Side-chain changes in a minibinder against a nuclear transport factor 2 family protein

The target was a nuclear transport factor 2 family protein from an Acidimicrobiales bacterium.

Target sequence: MADYTAIALDLMDGFNARDLERVTRHLHPGYEATWPHGHLAGADAMAHELGILAALPDVQMAVQRVTETDDGALVEVRAQGTHTGDWTAPDGERFPASGRSIDAPMALVMVFDGDQVRAERIYFDQQTLHDSLRPLTA

Starting binder sequence: MKMSDEEIKELIEKVEAILKSDDLKELYKAIWELVKIAAENDNPELAELIQRLVRRFWELRRERAKQ

A model of the two together, with the target as the first chain:
């Protein structure tokens, strides 16, 4: 039987350490993810996450709580980082490097197939996060 | 590290051979190296190469899972 919370924590630790091999070994080959801005699978989901890492190279997912669910885990985090790289959202909106910091609460619902995450649903206030990535205006 | 457009083109040509790799570790190492460069260089050809590498990486993972 899979230990969902231990795997979820190891995945988050791998992400924070930039150990992409650790992260991807926990992801099912059919992995898909849903964000407030859309749904992506496989290569497209990975590319989206890599774009975020390029935009906020220092981002850390500070784990607040992990709860076991019937088919996986719920991970509550604060995403903390500095917007020092350019980012283009999936809808085409550009967010040139602003130097601003983020500290955003997020909920990550992980659904497992065996010992690998097959699906992830990611919940956060997209408008607040995107506003944090825009230059301040007077 | 900021790079000129010519330097980025040379990097892209050098890395394109990796698109044919069957080595998952080689693929994700290349992906990660290019992502770090893309963080400081807004270059559409670089972004496209990263997407192609990521697509290859996942194709290999899916193929190996079927066997």
């Amino acid at each position: 039987m899979a230990d969902y919370t231990a795997i979820a924590l190891d995945l988050m630790d791998g992400f924070n350490a930039r150990d992409l091999e650790r992260v991807t070994r926990h992801l099912h080959p059919g992995y898909e993810a849903t964000w407030p801005h859309g749904h992506l699978a496989g290569a497209d989901a990975m590319a989206h996450e890599l774009g975020i890492l390029a935009a906020l190279p220092d981002v850390q997912m500070a784990v607040q709580r992990v709860t076991e669910t019937d088919d996986g885990a719920l991970v509550e985090v604060r995403a903390q980082g500095t917007h020092t790289g350019d980012w283009t959202a999936p809808d085409g909106e550009r967010f040139p490097a602003s130097g601003r910091s983020i500290d955003a609460p997020m909920a990550l619902v992980m659904v497992f197939d065996g010992d690998q995450v097959r699906a992830e649903r990611i919940y956060f206030d997209q408008q607040t996060l995107h506003d944090s990535l825009r230059p301040l205006t007077a | 590290m900021k790079m000129s457009d010519e330097e980025i083109k040379e990097l892209i040509e050098k890395v394109e051979a990796i698109l044919k790799s069957d080595d998952l570790k080689e693929l994700y190492k290349a992906i990660w190296e290019l992502v770090k460069i893309a963080a400081e260089n807004d270059n559409p050809e670089l972004a496209e190469l990263i997407q192609r590498l990521v697509r290859r990486f996942w194709e290999l993972r899916r193929e190996r899972a079927k066997q």

Every structure and every statement about binding here came from prediction, not measurement.

The first round put glutamine in place of Ala65, in the binder's third helix. Predicted binding strength seemed level with that of the starting design, which remained the reference, the best design so far. Either side chain rested on the target's Pro29, so the extra length apparently added little. Elsewhere, the binder's Trp32 lost contact with target Leu20.

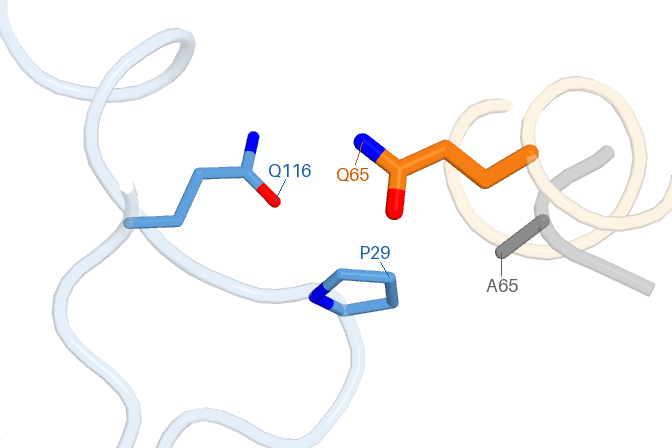
Glutamine (orange) in place of binder Ala65 (gray), with target Pro29 and Gln116 in blue. These views use one predicted model apiece and draw its polar contacts as dashes; some don't hold up in repeat predictions, and the text doesn't count them.

Lysine in place of Phe57, also in helix 3, was predicted to reduce affinity relative to the reference. The phenyl ring had lain against target Thr24 and Met46, whereas the lysine variant could not be positioned reliably. A charge probably suited this largely nonpolar patch poorly, and Phe57 stayed.

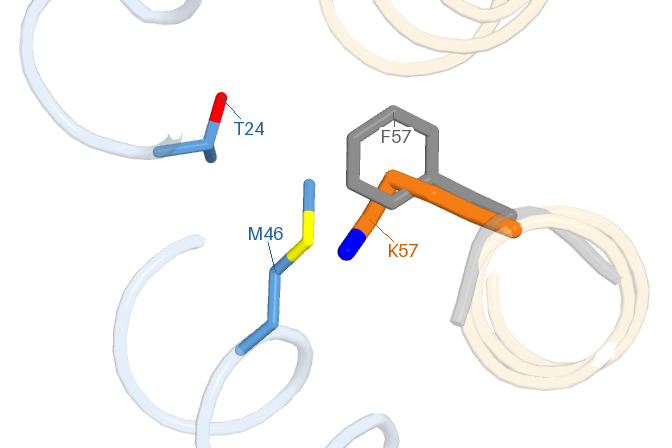
Lysine in place of binder Phe57, laid onto the earlier design's pose, with target Thr24 and Met46.

In the model, glutamine in place of Asp42, in a binder loop, made the binder stickier toward the target. Aspartate had formed a salt bridge with target Arg94 but sat close to the like-charged target Asp86. Glutamine packed against that aspartate, suggesting that relief of repulsion outweighed the lost bridge. Binder Ala39 also reached target Pro57, and binder Arg62 hydrogen-bonded to the backbone of target Pro29. This became the reference.

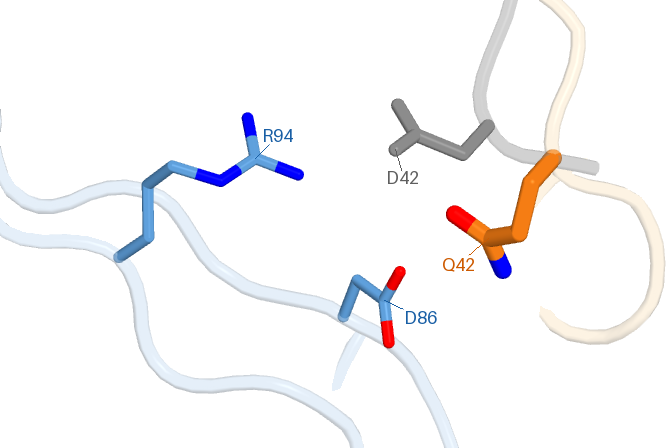
Glutamine in place of binder Asp42, with target Asp86 and Arg94.

With glycine in place of Trp32, in the binder's second helix, computed binding strength fell below the reference. The indole had covered target Arg18, Leu20 and Leu53, and no dependable pose emerged without it. Glycine presumably gave up that packing and may have loosened the helix. Trp32 was retained.

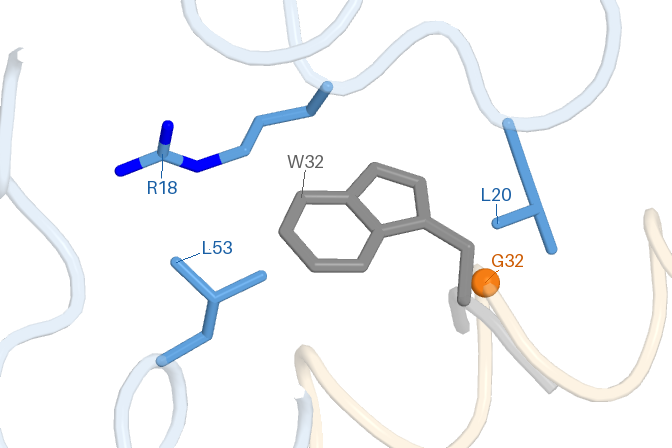
Glycine in place of binder Trp32, with target Arg18, Leu20 and Leu53.

Phenylalanine in place of Gln51, in binder helix 3, was predicted to preserve affinity. Glutamine had only grazed the target's Ala47, and the ring settled against it, but covering one methyl group apparently counted for little. The reference stood.

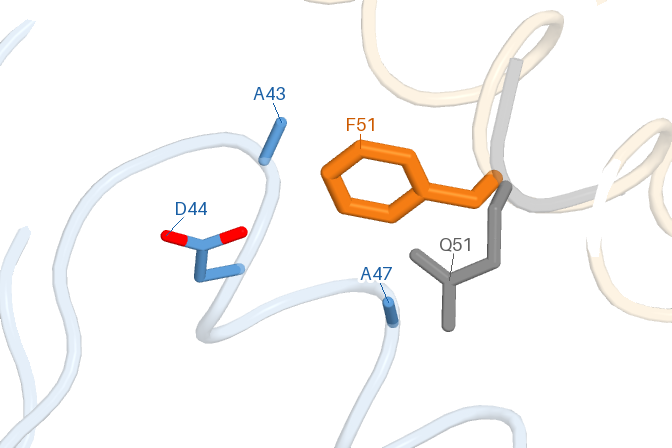
Phenylalanine in place of binder Gln51, with target Ala43, Asp44 and Ala47.

Methionine in place of Arg61, on the same helix, left the modelled binder far less sticky than the reference. Arginine had hydrogen-bonded to the backbone of target Thr24 and Leu27, while the variant's placement was uncertain. Methionine's side chain cannot donate such bonds, which likely explained the loss. The change was dropped.

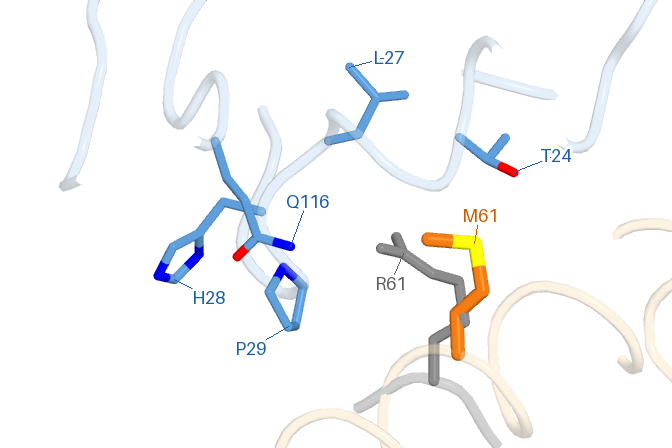
Methionine in place of binder Arg61, with target Thr24, Leu27 and their neighbours.

The next round put tryptophan in place of the binder's Ala47, in helix 3, and predicted binding strength rose above the reference. Alanine had made no lasting contact, whereas the indole reached target Leu50 and Gly51, plausibly burying more nonpolar surface. Although binder Ile31 lost its contact with that leucine, the variant became the reference.

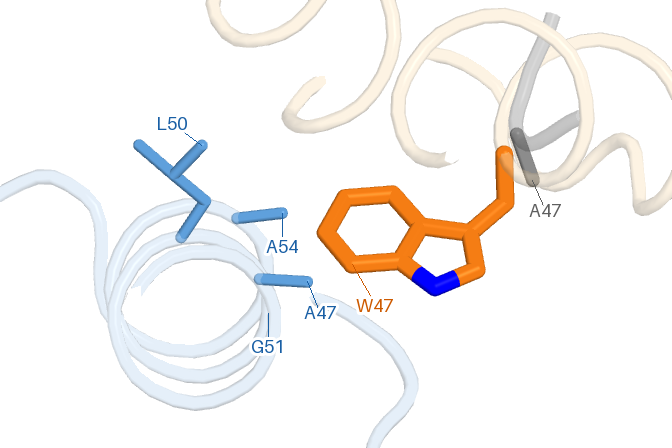
Tryptophan in place of binder Ala47, with target Ala47, Leu50, Gly51 and Ala54.

Tyrosine in place of the binder's Arg61 was computed to leave affinity about unchanged. It kept the hydrogen bonds to the backbone of target Thr24 and Leu27, packed against target Thr24 and Pro29, and added a bond to target Gln116. Set beside methionine, this suggested that hydrogen bonding mattered here more than charge. The reference kept arginine.

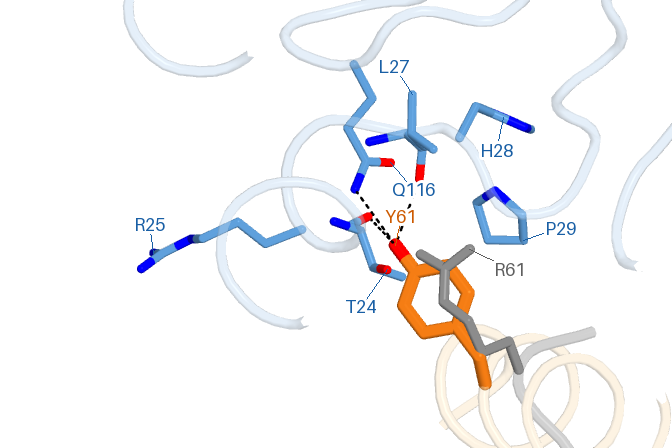
Tyrosine in place of binder Arg61, with target residues including Thr24, Leu27, Pro29 and Gln116.

Glutamine in place of Ala38, in helix 2, rendered the binder stickier in the prediction. Alanine had just brushed target Ala54 and glutamine found no steady partner, so the contacts did not explain the gain. The change was carried forward.

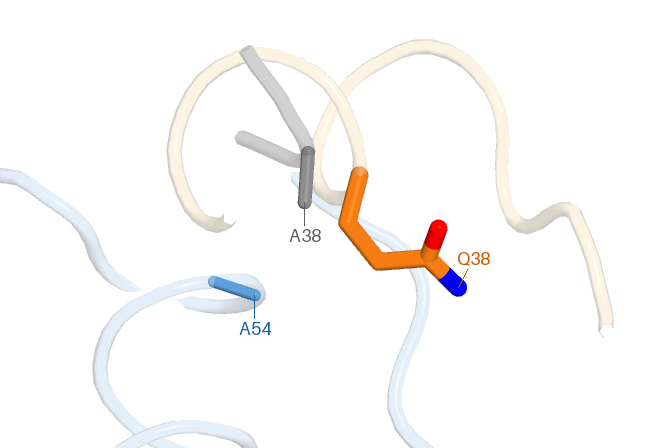
Glutamine in place of binder Ala38, with target Ala54.

With glutamate in place of the binder's neighbouring Ala39, modelled binding strength was far lower than for the reference. Alanine had sat against target Ala54, and glutamate lay against target Pro57 instead. A carboxylate was probably costly to hold among these nonpolar groups, and alanine stayed.

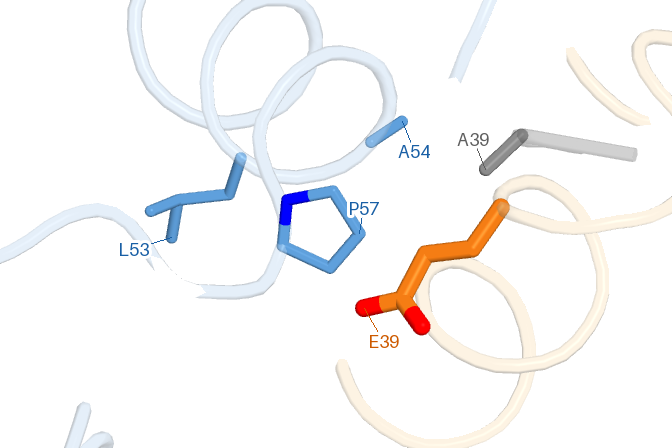
Glutamate in place of binder Ala39, with target Leu53, Ala54 and Pro57.

Two binder changes together, isoleucine in place of Ala39 and histidine in place of Phe57, were predicted to reduce affinity. Isoleucine kept the contact with target Ala54 and added Pro57, histidine still met target Thr24 and Met46, and binder Trp58 gained a hydrogen bond to the backbone of target Pro29. Crowding at 39 or a more polar ring at 57 could have been responsible, but the round did not separate them. Neither was kept.

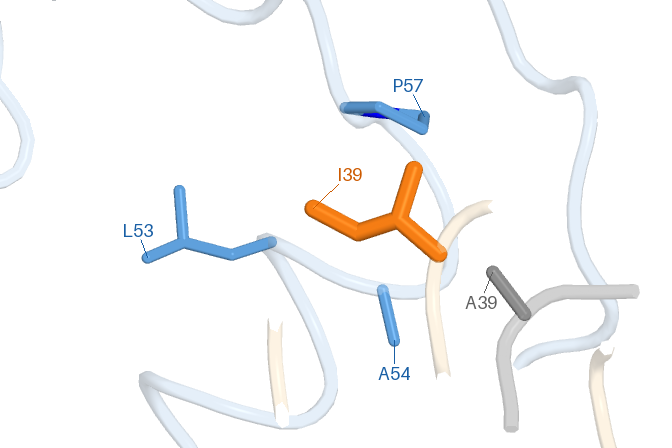
Isoleucine in place of binder Ala39, with target Leu53, Ala54 and Pro57.

Leucine in place of Tyr28, in helix 2, together with leucine in place of Arg52, in helix 3, made the modelled binder far stickier than the reference. Like the tyrosine, Leu28 lay against target Leu20 and Glu21, while position 52 had no steady target contact before or after. Binder Lys25 gained packing against target Glu21, as did binder Trp32 against target Leu20. Helix 2 may have seated better, though neither change could be credited alone. Both entered the reference.

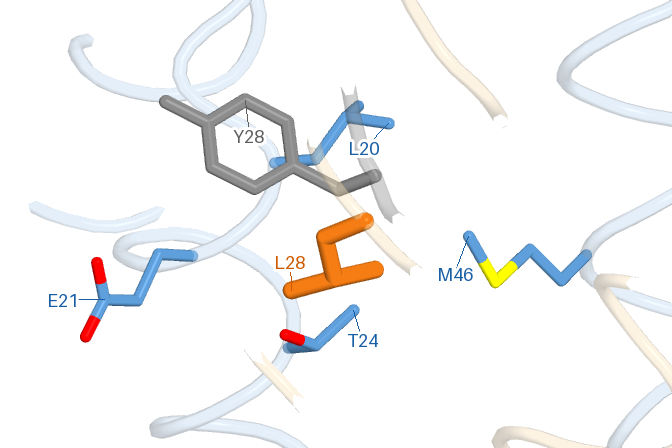
Leucine in place of binder Tyr28, with target Leu20, Glu21, Thr24 and Met46.

For aspartate in place of the binder's Phe57, predicted binding strength was lower than for the reference. The short, charged side chain lost target Thr24 and scarcely reached Met46. New contacts from binder Ile31 to target Leu20 and from binder Val35 to target Leu53 apparently did not compensate. As with lysine, the result pointed to a preference for nonpolar packing, and Phe57 remained.

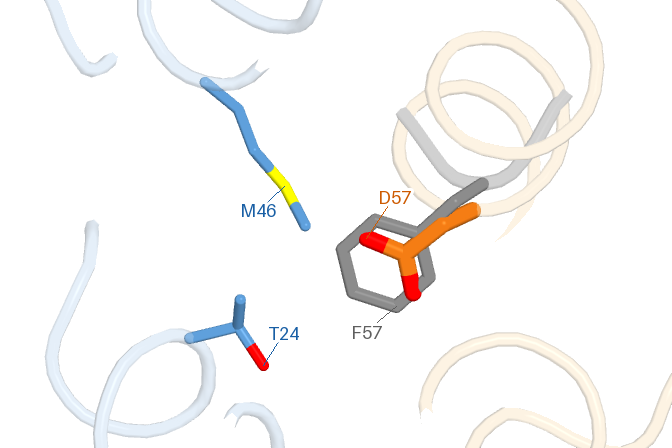
Aspartate in place of binder Phe57, with target Thr24 and Met46.

Valine in place of the binder's Gln51 was predicted to maintain affinity. Both residues only skimmed target Ala47. Taken with the phenylalanine result, this suggested a tolerant position at the rim of the interface, and the reference was unchanged.

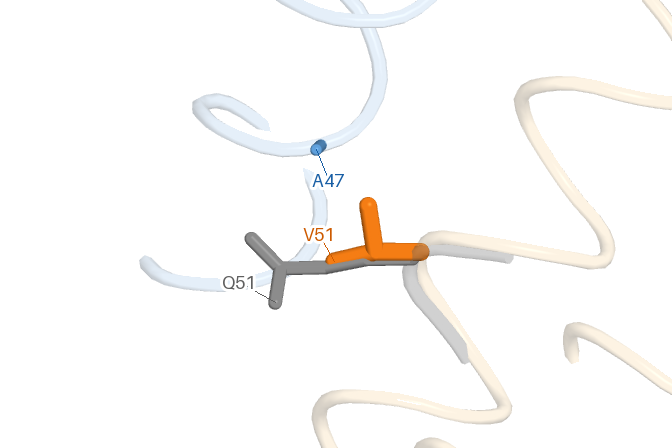
Valine in place of binder Gln51, with target Ala47.

In the model, leucine in place of Arg62, in helix 3, left the binder no more or less sticky. Each leaned on target Pro29, with leucine presumably standing in for the aliphatic stem of arginine. The change was not adopted.

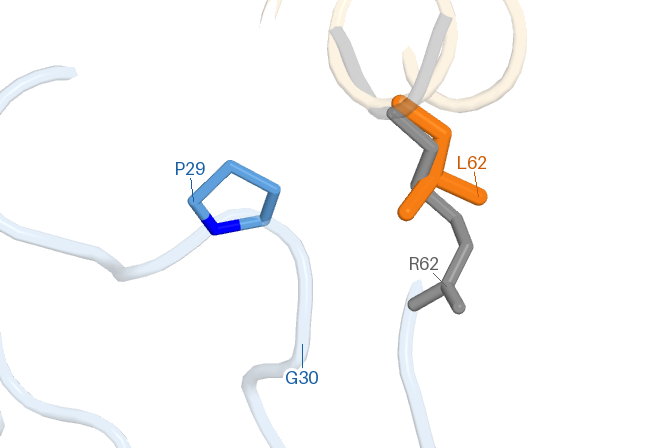
Leucine in place of binder Arg62, with target Pro29 and Gly30.

With threonine in place of Trp58, in binder helix 3, computed binding strength seemed level with the reference. Tryptophan had spread across target Leu27, Pro29, Tyr31, Gly42, Ala43 and Met46, of which threonine retained only Ala43. Binder Arg61 picked up target Pro29, while binder Trp47 lost target Ala47. The contacts did not explain why shedding so much packing cost so little. Trp58 stayed.

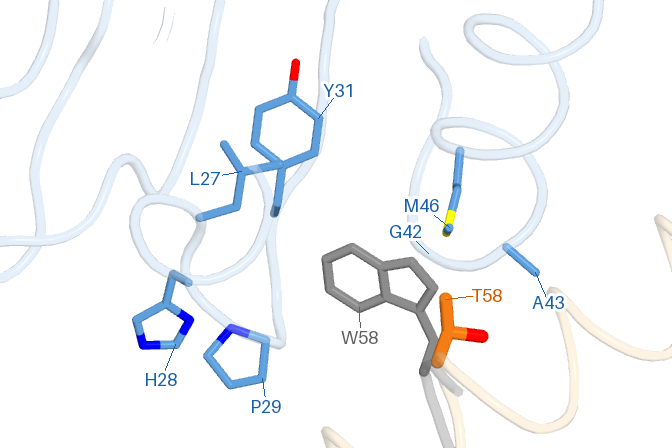
Threonine in place of binder Trp58, with target residues including Pro29, Tyr31, Ala43 and Met46.

Leucine in place of the binder's Trp47 was predicted to weaken affinity relative to the reference. The indole had rested on target Ala47, Leu50 and Gly51, but leucine, like the original alanine, held no steady contact, probably for lack of reach. Binder Ala39 also lost target Pro57, and binder Gln42 lost its hydrogen bond to the backbone of target Asp86. Tryptophan was retained.

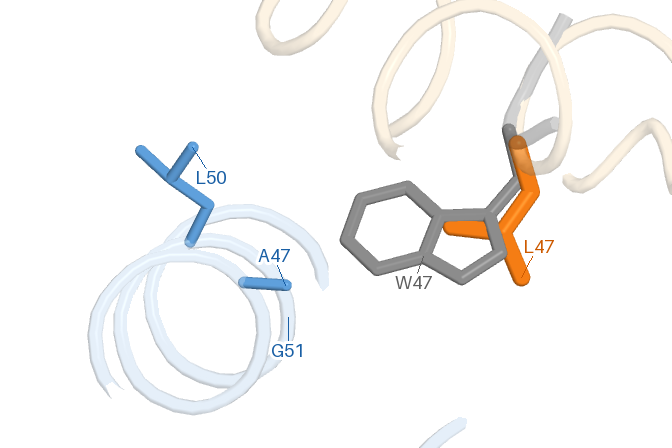
Leucine in place of binder Trp47, with target Ala47, Leu50 and Gly51.

The best design overall came from the twelfth round and carried Leu28, Gln38, Gln42, Trp47 and Leu52. It had a confidently modelled interface and was predicted to bind far better than the starting design.

Final binder sequence: MKMSDEEIKELIEKVEAILKSDDLKELLKAIWELVKIQAENQNPELWELIQLLVRRFWELRRERAKQ

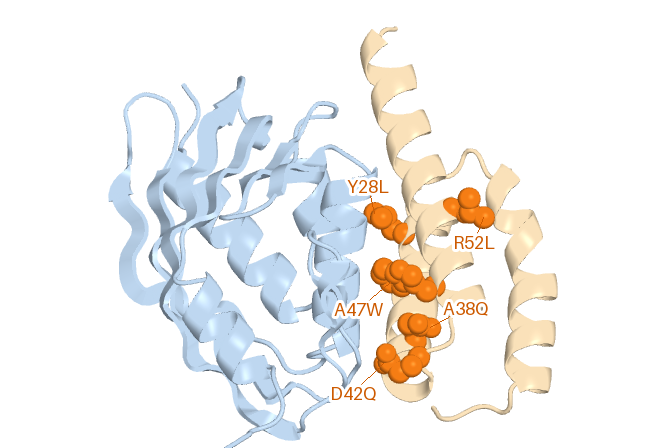
The whole final complex, with the target pale blue, the binder pale orange and side chains that differ from the start as orange spheres.

Against this target, the predictions favored large aromatic side chains on the binder: Trp32 over target Arg18, Leu20 and Leu53, Trp47 over target Leu50 and Gly51, and Phe57 against target Thr24 and Met46. They also favored a hydrogen-bond donor at binder position 61, arginine or tyrosine, facing the target backbone, along with neutral glutamine at 42 beside target Asp86 and a small alanine at 39. The binder's leucines at 28 and 52 were favored as a pair, and Gln38 helped for no evident reason. Binder positions 51, 58, 62 and 65 tolerated the replacements tried, however extensive the packing of Trp58 looked. The choices to avoid in the binder, as modelled, were glutamate at 39 and methionine at 61 above all, followed by a charge at 57, aspartate at 42, glycine at 32 and a smaller aliphatic side chain at 47.